The target was a SET domain-containing protein-lysine N-methyltransferase from Acidobacteriota.

Target sequence: MALVVRPSPIHSVGVYATAPIRKGTRVVEYTGERITLEEADRRYDGVSRTYLYGLDDGKTVIDGDGMGAYLNHSCDPNCEVDEIKGRVWLFAIREIAAGEELVWDYNLYDDDEPAPCHCGSRKCRGTMYSREWMAKMRRQEARRKKQKSAASRKRKTTRKTKTTRPAAALNSAVSKPGHAPFRITA

Starting minibinder sequence: QELAFEGLSPKALRKLEDEMMKEFGLSSPSELTEEIYKEYFEKNGYVLEEKDPDTLYMDPTKKQ

A model of the two together, with the target as the first chain:
Amino acid sequence: MALVVRPSPIHSVGVYATAPIRKGTRVVEYTGERITLEEADRRYDGVSRTYLYGLDDGKTVIDGDGMGAYLNHSCDPNCEVDEIKGRVWLFAIREIAAGEELVWDYNLYDDDEPAPCHCGSRKCRGTMYSREWMAKMRRQEARRKKQKSAASRKRKTTRKTKTTRPAAALNSAVSKPGHAPFRITA
Amino acid sequence: QELAFEGLSPKALRKLEDEMMKEFGLSSPSELTEEIYKEYFEKNGYVLEEKDPDTLYMDPTKKQ
Repeated sequence: MALVVRPSPIHSVGVYATAPIRKGTRVVEYTGERITLEEADRRYDGVSRTYLYGLDDGKTVIDGDGMGAYLNHSCDPNCEVDEIKGRVWLFAIREIAAGEELVWDYNLYDDDEPAPCHCGSRKCRGTMYSREWMAKMRRQEARRKKQKSAASRKRKTTRKTKTTRPAAALNSAVSKPGHAPFRITA
Repeated sequence: QELAFEGLSPKALRKLEDEMMKEFGLSSPSELTEEIYKEYFEKNGYVLEEKDPDTLYMDPTKKQ
């Protein structure tokens, strides 16, 4: 497959087609060491830019090491990911012209750090977070506001992890270490 | 001529971009333009190779 890494107007670097790619083509694997969420948190504590992908089991993260990690987010993607027997592949979901950047929808989750989207598409939702995650956060915020009158109670911090959603692959810095979701700074 | 990268790992990229941002006084990778990459590579002795007429290739492991 003829792909190249180049500077990207979306963020940092991106992956570009050097020849036309037909719809349905398996374009690249998201390769890397498989580690636990706990190990990812430990490795990337205080590290602003990571290339992490969470597997469907909700317990394993790929610590990205190859070209697959460089595909940027778009709200109007030309690729999508699929996990097949524990491996993560990016597939073309439409014809991709030579010179076109390969992008997929990260559908970030499991974090409340800002992840603004600057993909430039007319379909841009303004955030790299999934619609489902954003709806969940709005419901949690509404409950928190209703509980304000009890604000004097102590609250222990707990980390929440969704087990049924793919973690996002991130190409850009976010201040929160070890979480799958990160924002891209354009 | 467009810039392309060879042999670029995510770890190497993060390190390279951190160094570039420090040298140019930038606070975010979004401020790194293709022109800034080229300027940094030329100043710091990275090899730029023309493998085809439209593209300059940079391998971050190769320095003069």

All structures and effects on binding described here came from computational prediction, not from laboratory measurement.

## Candidate 1: R14V

Our calculations indicated that R14V favored complex formation relative to the starting design, which served as the initial baseline. In the binder's first helix, R14 had rested against target V47 and R49 and hydrogen bonded with R49. Valine kept a backbone hydrogen bond and side-chain contact with R49, gave up V47, and gained contact with target Y51. A compact nonpolar group may have suited this surface better than a long, positively charged one beside the target's own arginine. R14V was carried forward into the baseline.

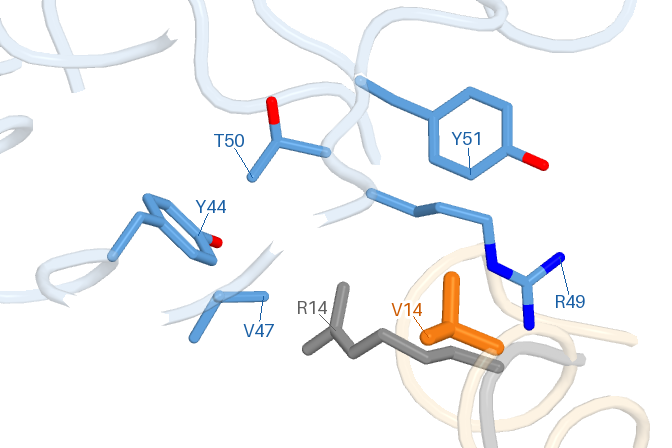
R14V is shown near target V47, R49 and Y51, with the old side chain in gray, the new one in orange and target residues in blue. Here and below, any dashes link polar atoms that lie close in one sampled model; the text counts only contacts that most of the models share.

## Candidate 2: K11R

When evaluated, K11R was predicted to bind about as strongly as the baseline. Binder K11, also in the first helix, formed a salt bridge with target D63 and lay against Y44, close to the like charge of R43. Arginine preserved the salt bridge and the proximity to R43, while the contact with Y44 became a hydrogen bond. The two basic residues appeared to offer a similar balance of attraction and repulsion, and K11 was retained.

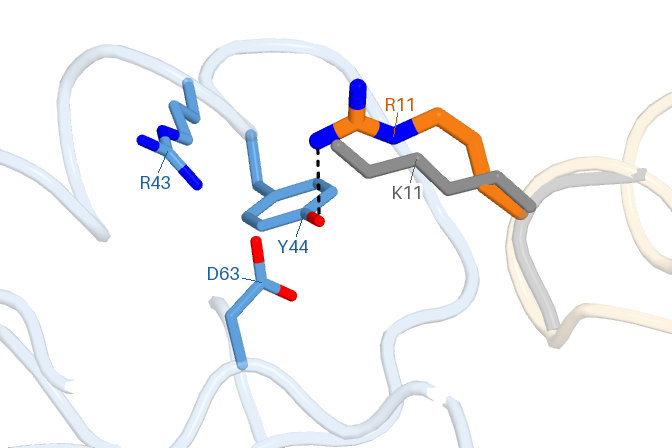
K11R is shown with target R43, Y44 and D63.

## Candidate 3: A4L

The modeled complex suggested that A4L loosened binding relative to the baseline. Alanine, in the binder's first strand, only grazed target strand residues V4, V5 and R6. Leucine made fuller contact with V4 and R6, and binder K11 gained a hydrogen bond to target Y44. These added contacts did not explain the decline, and A4 was kept.

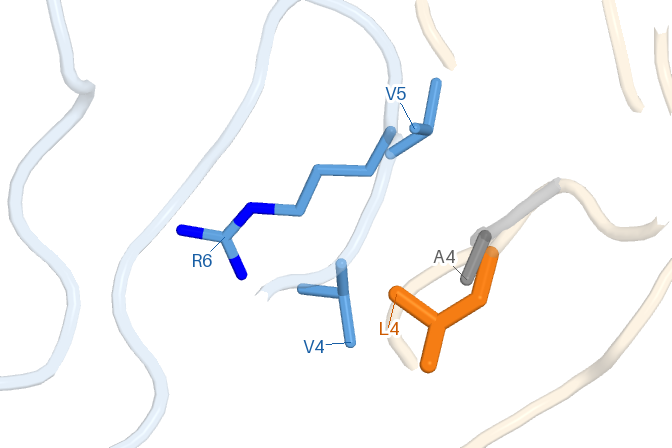
A4L is shown beside target V4, V5 and R6.

## Candidate 4: L13G

Our calculations indicated that L13G strongly disfavored complex formation. From the binder's first helix, L13 had made hydrophobic contact with target V13 and Y70. The glycine variant could not be placed reliably on the target, so its contacts could not be assessed. Glycine removes the side chain and tends to destabilize helices, and either effect could have undermined this part of the interface. The baseline was unchanged.

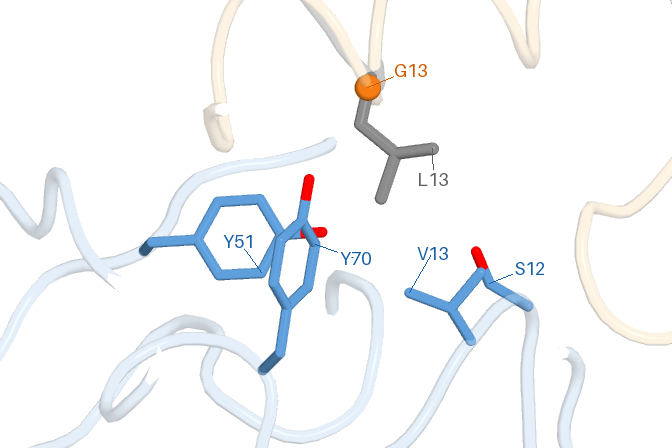
The L13G site is shown with target S12, V13, Y51 and Y70.

## Candidate 5: E2Y

E2Y gave a binder with about the same predicted affinity as the baseline. E2, in the binder's first strand, lay against target R6 and formed a salt bridge with it. Tyrosine kept the contact but could not supply the charge pairing. Either the aromatic ring compensated or the salt bridge had contributed little. The mutation was not adopted.

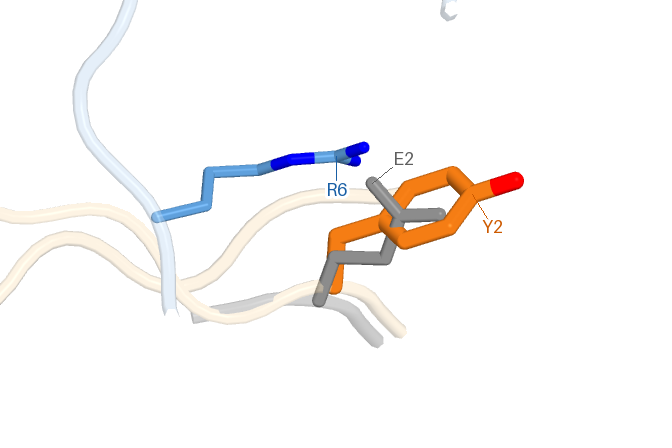
E2Y is shown next to target R6.

## Candidate 6: E34R

In the modeled complex, E34R greatly weakened binding compared with the baseline. E34, in the binder's second helix, had rested against target P7, whereas the arginine variant had no reliably predicted binding arrangement. Loss of the proline contact alone was not an obvious explanation. A long, positively charged side chain may have been poorly tolerated near target R6, which adjoins P7, but this remained an inference. E34 was retained.

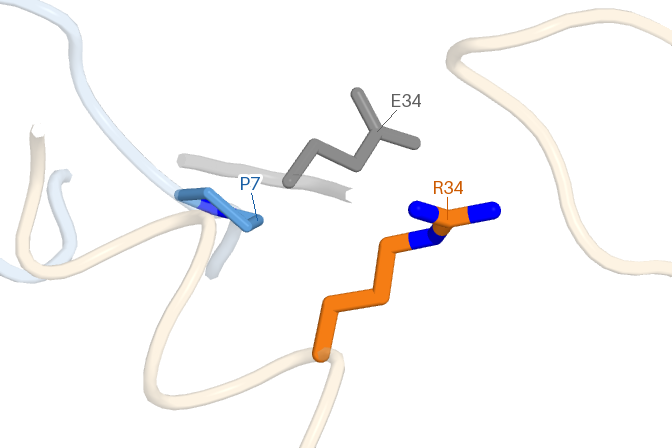
E34R is shown near target P7, with the variant superimposed on the baseline's pose.

## Candidate 7: E2G

Our calculations indicated that E2G was essentially neutral toward complex formation. Glycine eliminated the salt bridge from binder position 2 to target R6 and left only marginal contact with that residue. Together with E2Y, this suggested that neither charge nor bulk mattered much here, perhaps because ion pairs near a flexible chain end compete with water. The baseline stayed as it was.

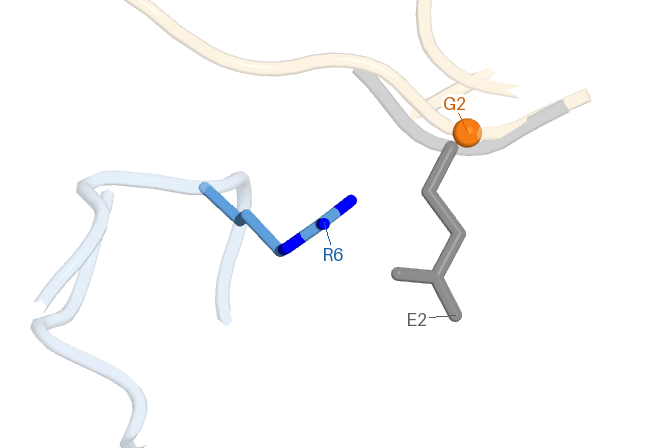
E2G is shown alongside target R6.

## Candidate 8: A4I

On evaluation, A4I was expected to bind about as strongly as the baseline. Like leucine, isoleucine turned the glancing contacts of binder A4 into closer ones with target V4 and R6. Binder E34 also gained a salt bridge to target R6. The preference of β-branched residues for strands might explain why isoleucine was tolerated better than leucine, but neither showed a benefit from added bulk. A4 remained in place.

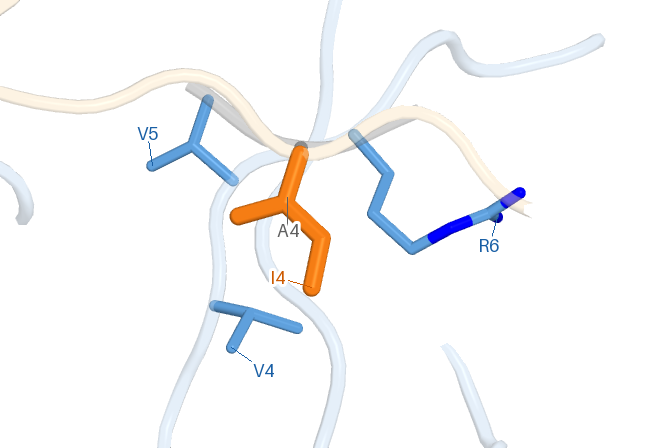
A4I is shown with target V4, V5 and R6.

## Candidate 9: E34T

The modeled complex suggested that E34T left binding about where it was in the baseline. The shorter threonine in the binder's second helix made only faint contact with target P7, against which glutamate had rested. Neither that contact nor the negative charge therefore appeared essential, and the penalty for E34R more likely arose from what arginine introduced than from what it replaced. E34T was not carried forward.

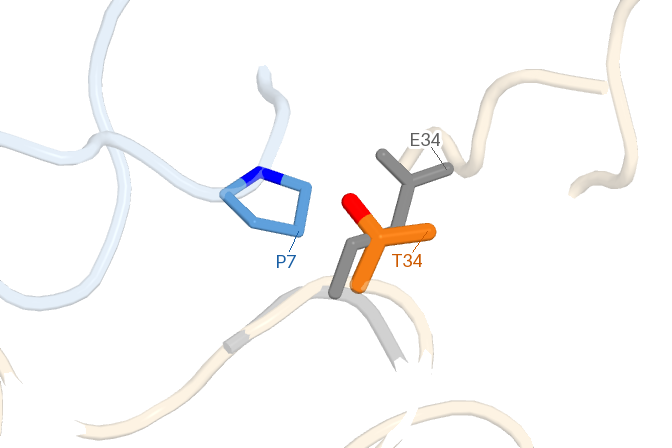
E34T is shown near target P7.

## Candidate 10: P10G

According to our calculations, P10G disfavored complex formation. At the start of the binder's first helix, P10 had been seated against target Y51, D65 and Y70. Glycine kept none of this side-chain contact and offered only a backbone hydrogen bond to Y70. Binder L8 gained contact with target V5 and Y70 but lost its backbone hydrogen bond to Y70, and the salt bridge from binder K11 to target D63 disappeared. The vacated space, greater flexibility and lost ion pair could each have contributed. P10 was kept.

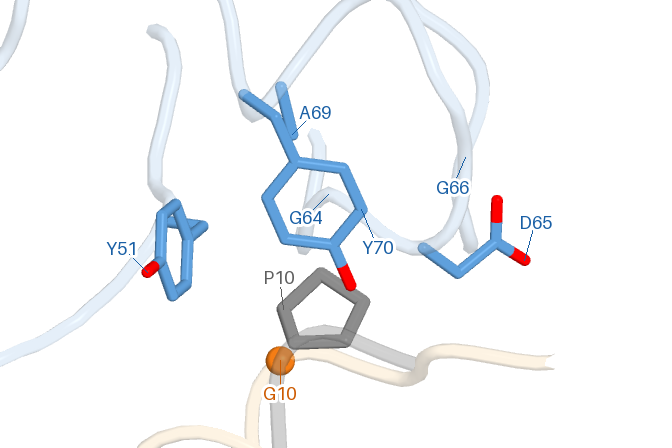
P10G is shown among target Y51, G64, D65 and Y70.

## Candidate 11: P10K

P10K was evaluated and predicted to match the baseline in binding strength. Lysine preserved proline's contacts with target Y51 and D65, formed a salt bridge with D63, and hydrogen bonded to Y44 and the backbone of G64. It also made backbone hydrogen bonds with target D65 and Y70. Meanwhile, binder K11 lost both its salt bridge to D63 and its proximity to target R43. K10 thus appeared to take over its neighbor's role, which may explain why a richer polar network brought no net gain. The baseline was retained.

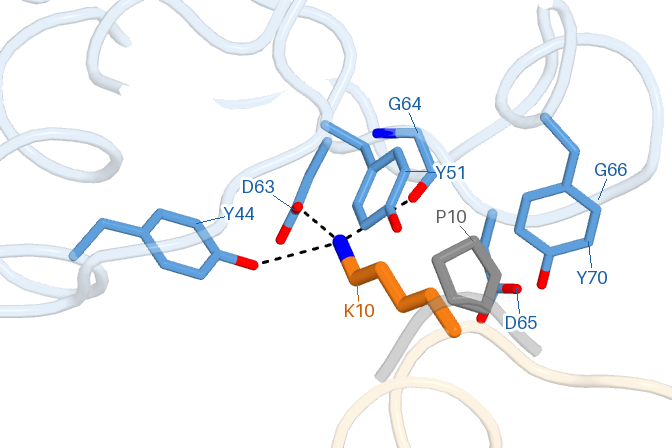
P10K is shown with target Y44, Y51, D63, G64, D65 and Y70.

## Candidate 12: P10L

Modeling of the complex suggested that P10L loosened binding relative to the baseline. Leucine contacted target Y51 and Y70 and made a backbone hydrogen bond to Y70, but lacked proline's contact with D65. Binder L8 gained contact with Y70, and binder P29 gained a backbone hydrogen bond with target S12. However, binder S9 lost its backbone hydrogen bond to Y70, and K11 no longer paired with target D63 or lay near R43.

Both unfavorable substitutions at position 10 therefore lost the D65 side-chain contact and the D63 salt bridge, whereas the neutral P10K supplied both. Hydrophobic bulk alone seemed insufficient at this partly acidic site, and P10 was again kept.

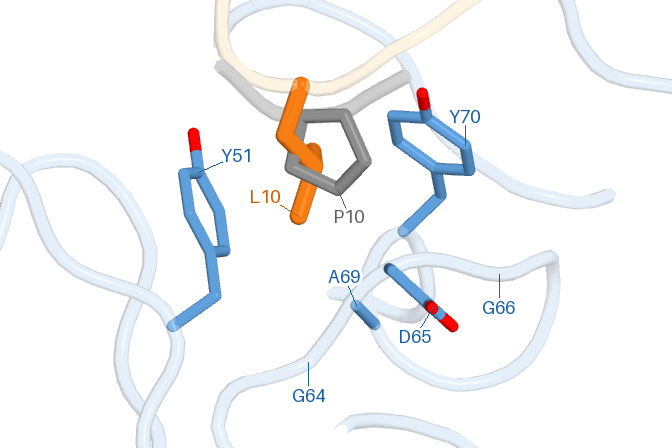
P10L is shown among target Y51, D65, A69 and Y70.

## Candidate 13: L13W

Our calculations indicated that L13W favored complex formation over the baseline. Tryptophan maintained leucine's contact with target V13 but not with Y70, against which binder L8 now rested instead. Binder L8 and S9 both lost their backbone hydrogen bonds to Y70. These exchanges did not clearly account for the gain, although, taken with L13G, it suggested that the surface around target V13 favored a large hydrophobic side chain. L13W joined R14V in the baseline.

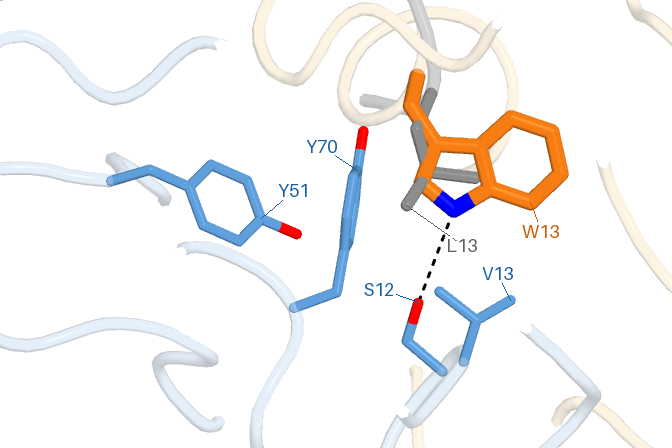
L13W is shown with target S12, V13, Y51 and Y70.

## Candidate 14: Y37F

When evaluated, Y37F was predicted to bind more strongly than the baseline. In the binder's second helix, Y37 had contacted target P7 and hydrogen bonded to the backbone of S12. Phenylalanine, which lacks the hydroxyl, gave up that bond but lay against P7, S12 and V13 together. Removing the hydroxyl may have let the ring settle more closely on this largely nonpolar patch and avoided the cost of stripping water from a polar group. Y37F was added to the baseline.

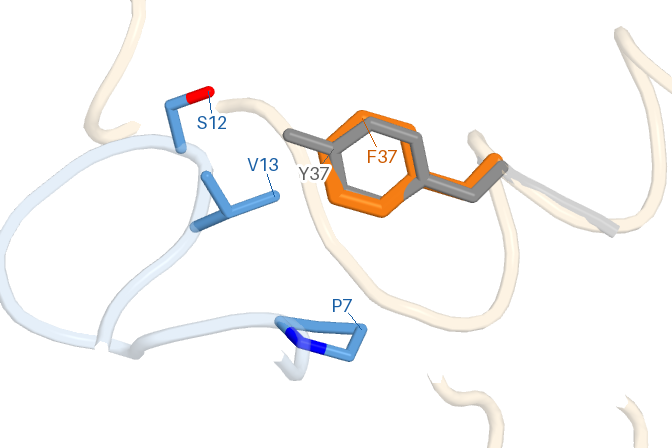
Y37F is shown against target P7, S12 and V13.

## Candidate 15: E2R

The modeled complex suggested that E2R did not appreciably change binding relative to the baseline. Arginine at binder position 2 still contacted target R6, but the salt bridge was replaced by a close approach of like charges. Tolerance even of charge reversal agreed with E2Y and E2G in suggesting that this position contributed little. E2 was retained.

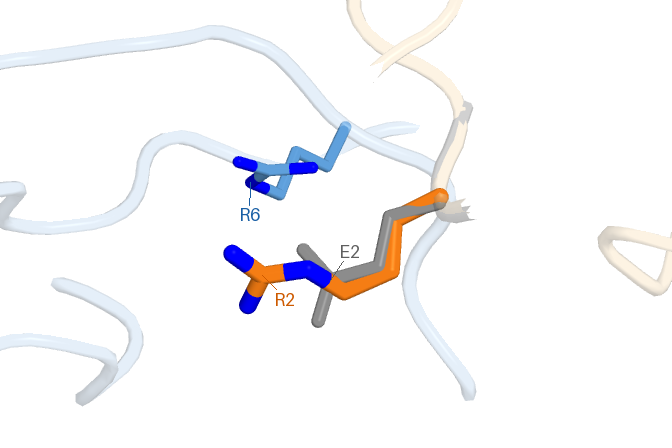
E2R is shown beside target R6.

## Final design and target preferences

The best design overall combined L13W, R14V and Y37F. It was predicted to bind far better than the starting design, and its interface was modeled with confidence.

Final minibinder sequence: QELAFEGLSPKAWVKLEDEMMKEFGLSSPSELTEEIFKEYFEKNGYVLEEKDPDTLYMDPTKKQ

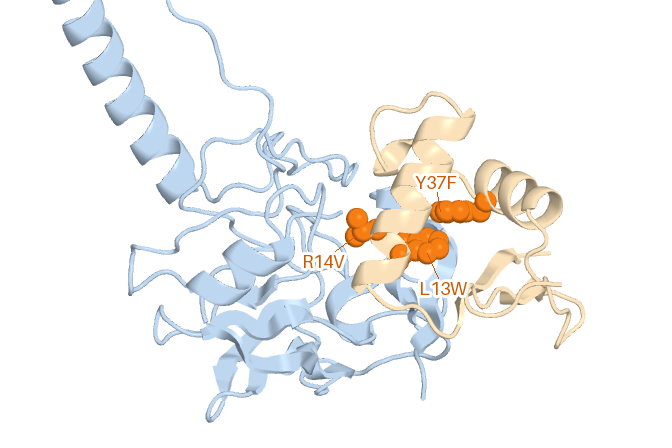
The final complex is shown with the target in pale blue, the binder in pale orange and the side chains that differ from the start as orange spheres.

The predictions favored nonpolar coverage of target P7, V13, Y51 and Y70. This called for a large hydrophobic residue at binder position 13, a compact one at 14 and an aromatic ring without a hydroxyl at 37. In the final model, W13 contacted target V13 and Y70 and hydrogen bonded to S12, V14 lay against R49 and Y51, and F37 covered P7, S12 and V13. Proline or lysine suited binder position 10, apparently by maintaining contact with target Y51 and D65 while a basic residue at 10 or 11 paired with D63.

Other modeled contacts were never varied, so their importance remained untested. Binder F5 paired through its backbone with target V5 and contacted V5, R6, P7 and V13, while binder E17 and D18 formed salt bridges with target R49. Binder L3, L8, P29 and S30 rested against target P7, Y70, H11 and H118, respectively.

Binder position 2 accepted every replacement tried, and extra bulk at position 4 brought no predicted benefit. The predictions argued against leucine at binder position 4, against glycine or leucine at 10 and, most strongly, against glycine at 13 and arginine at 34.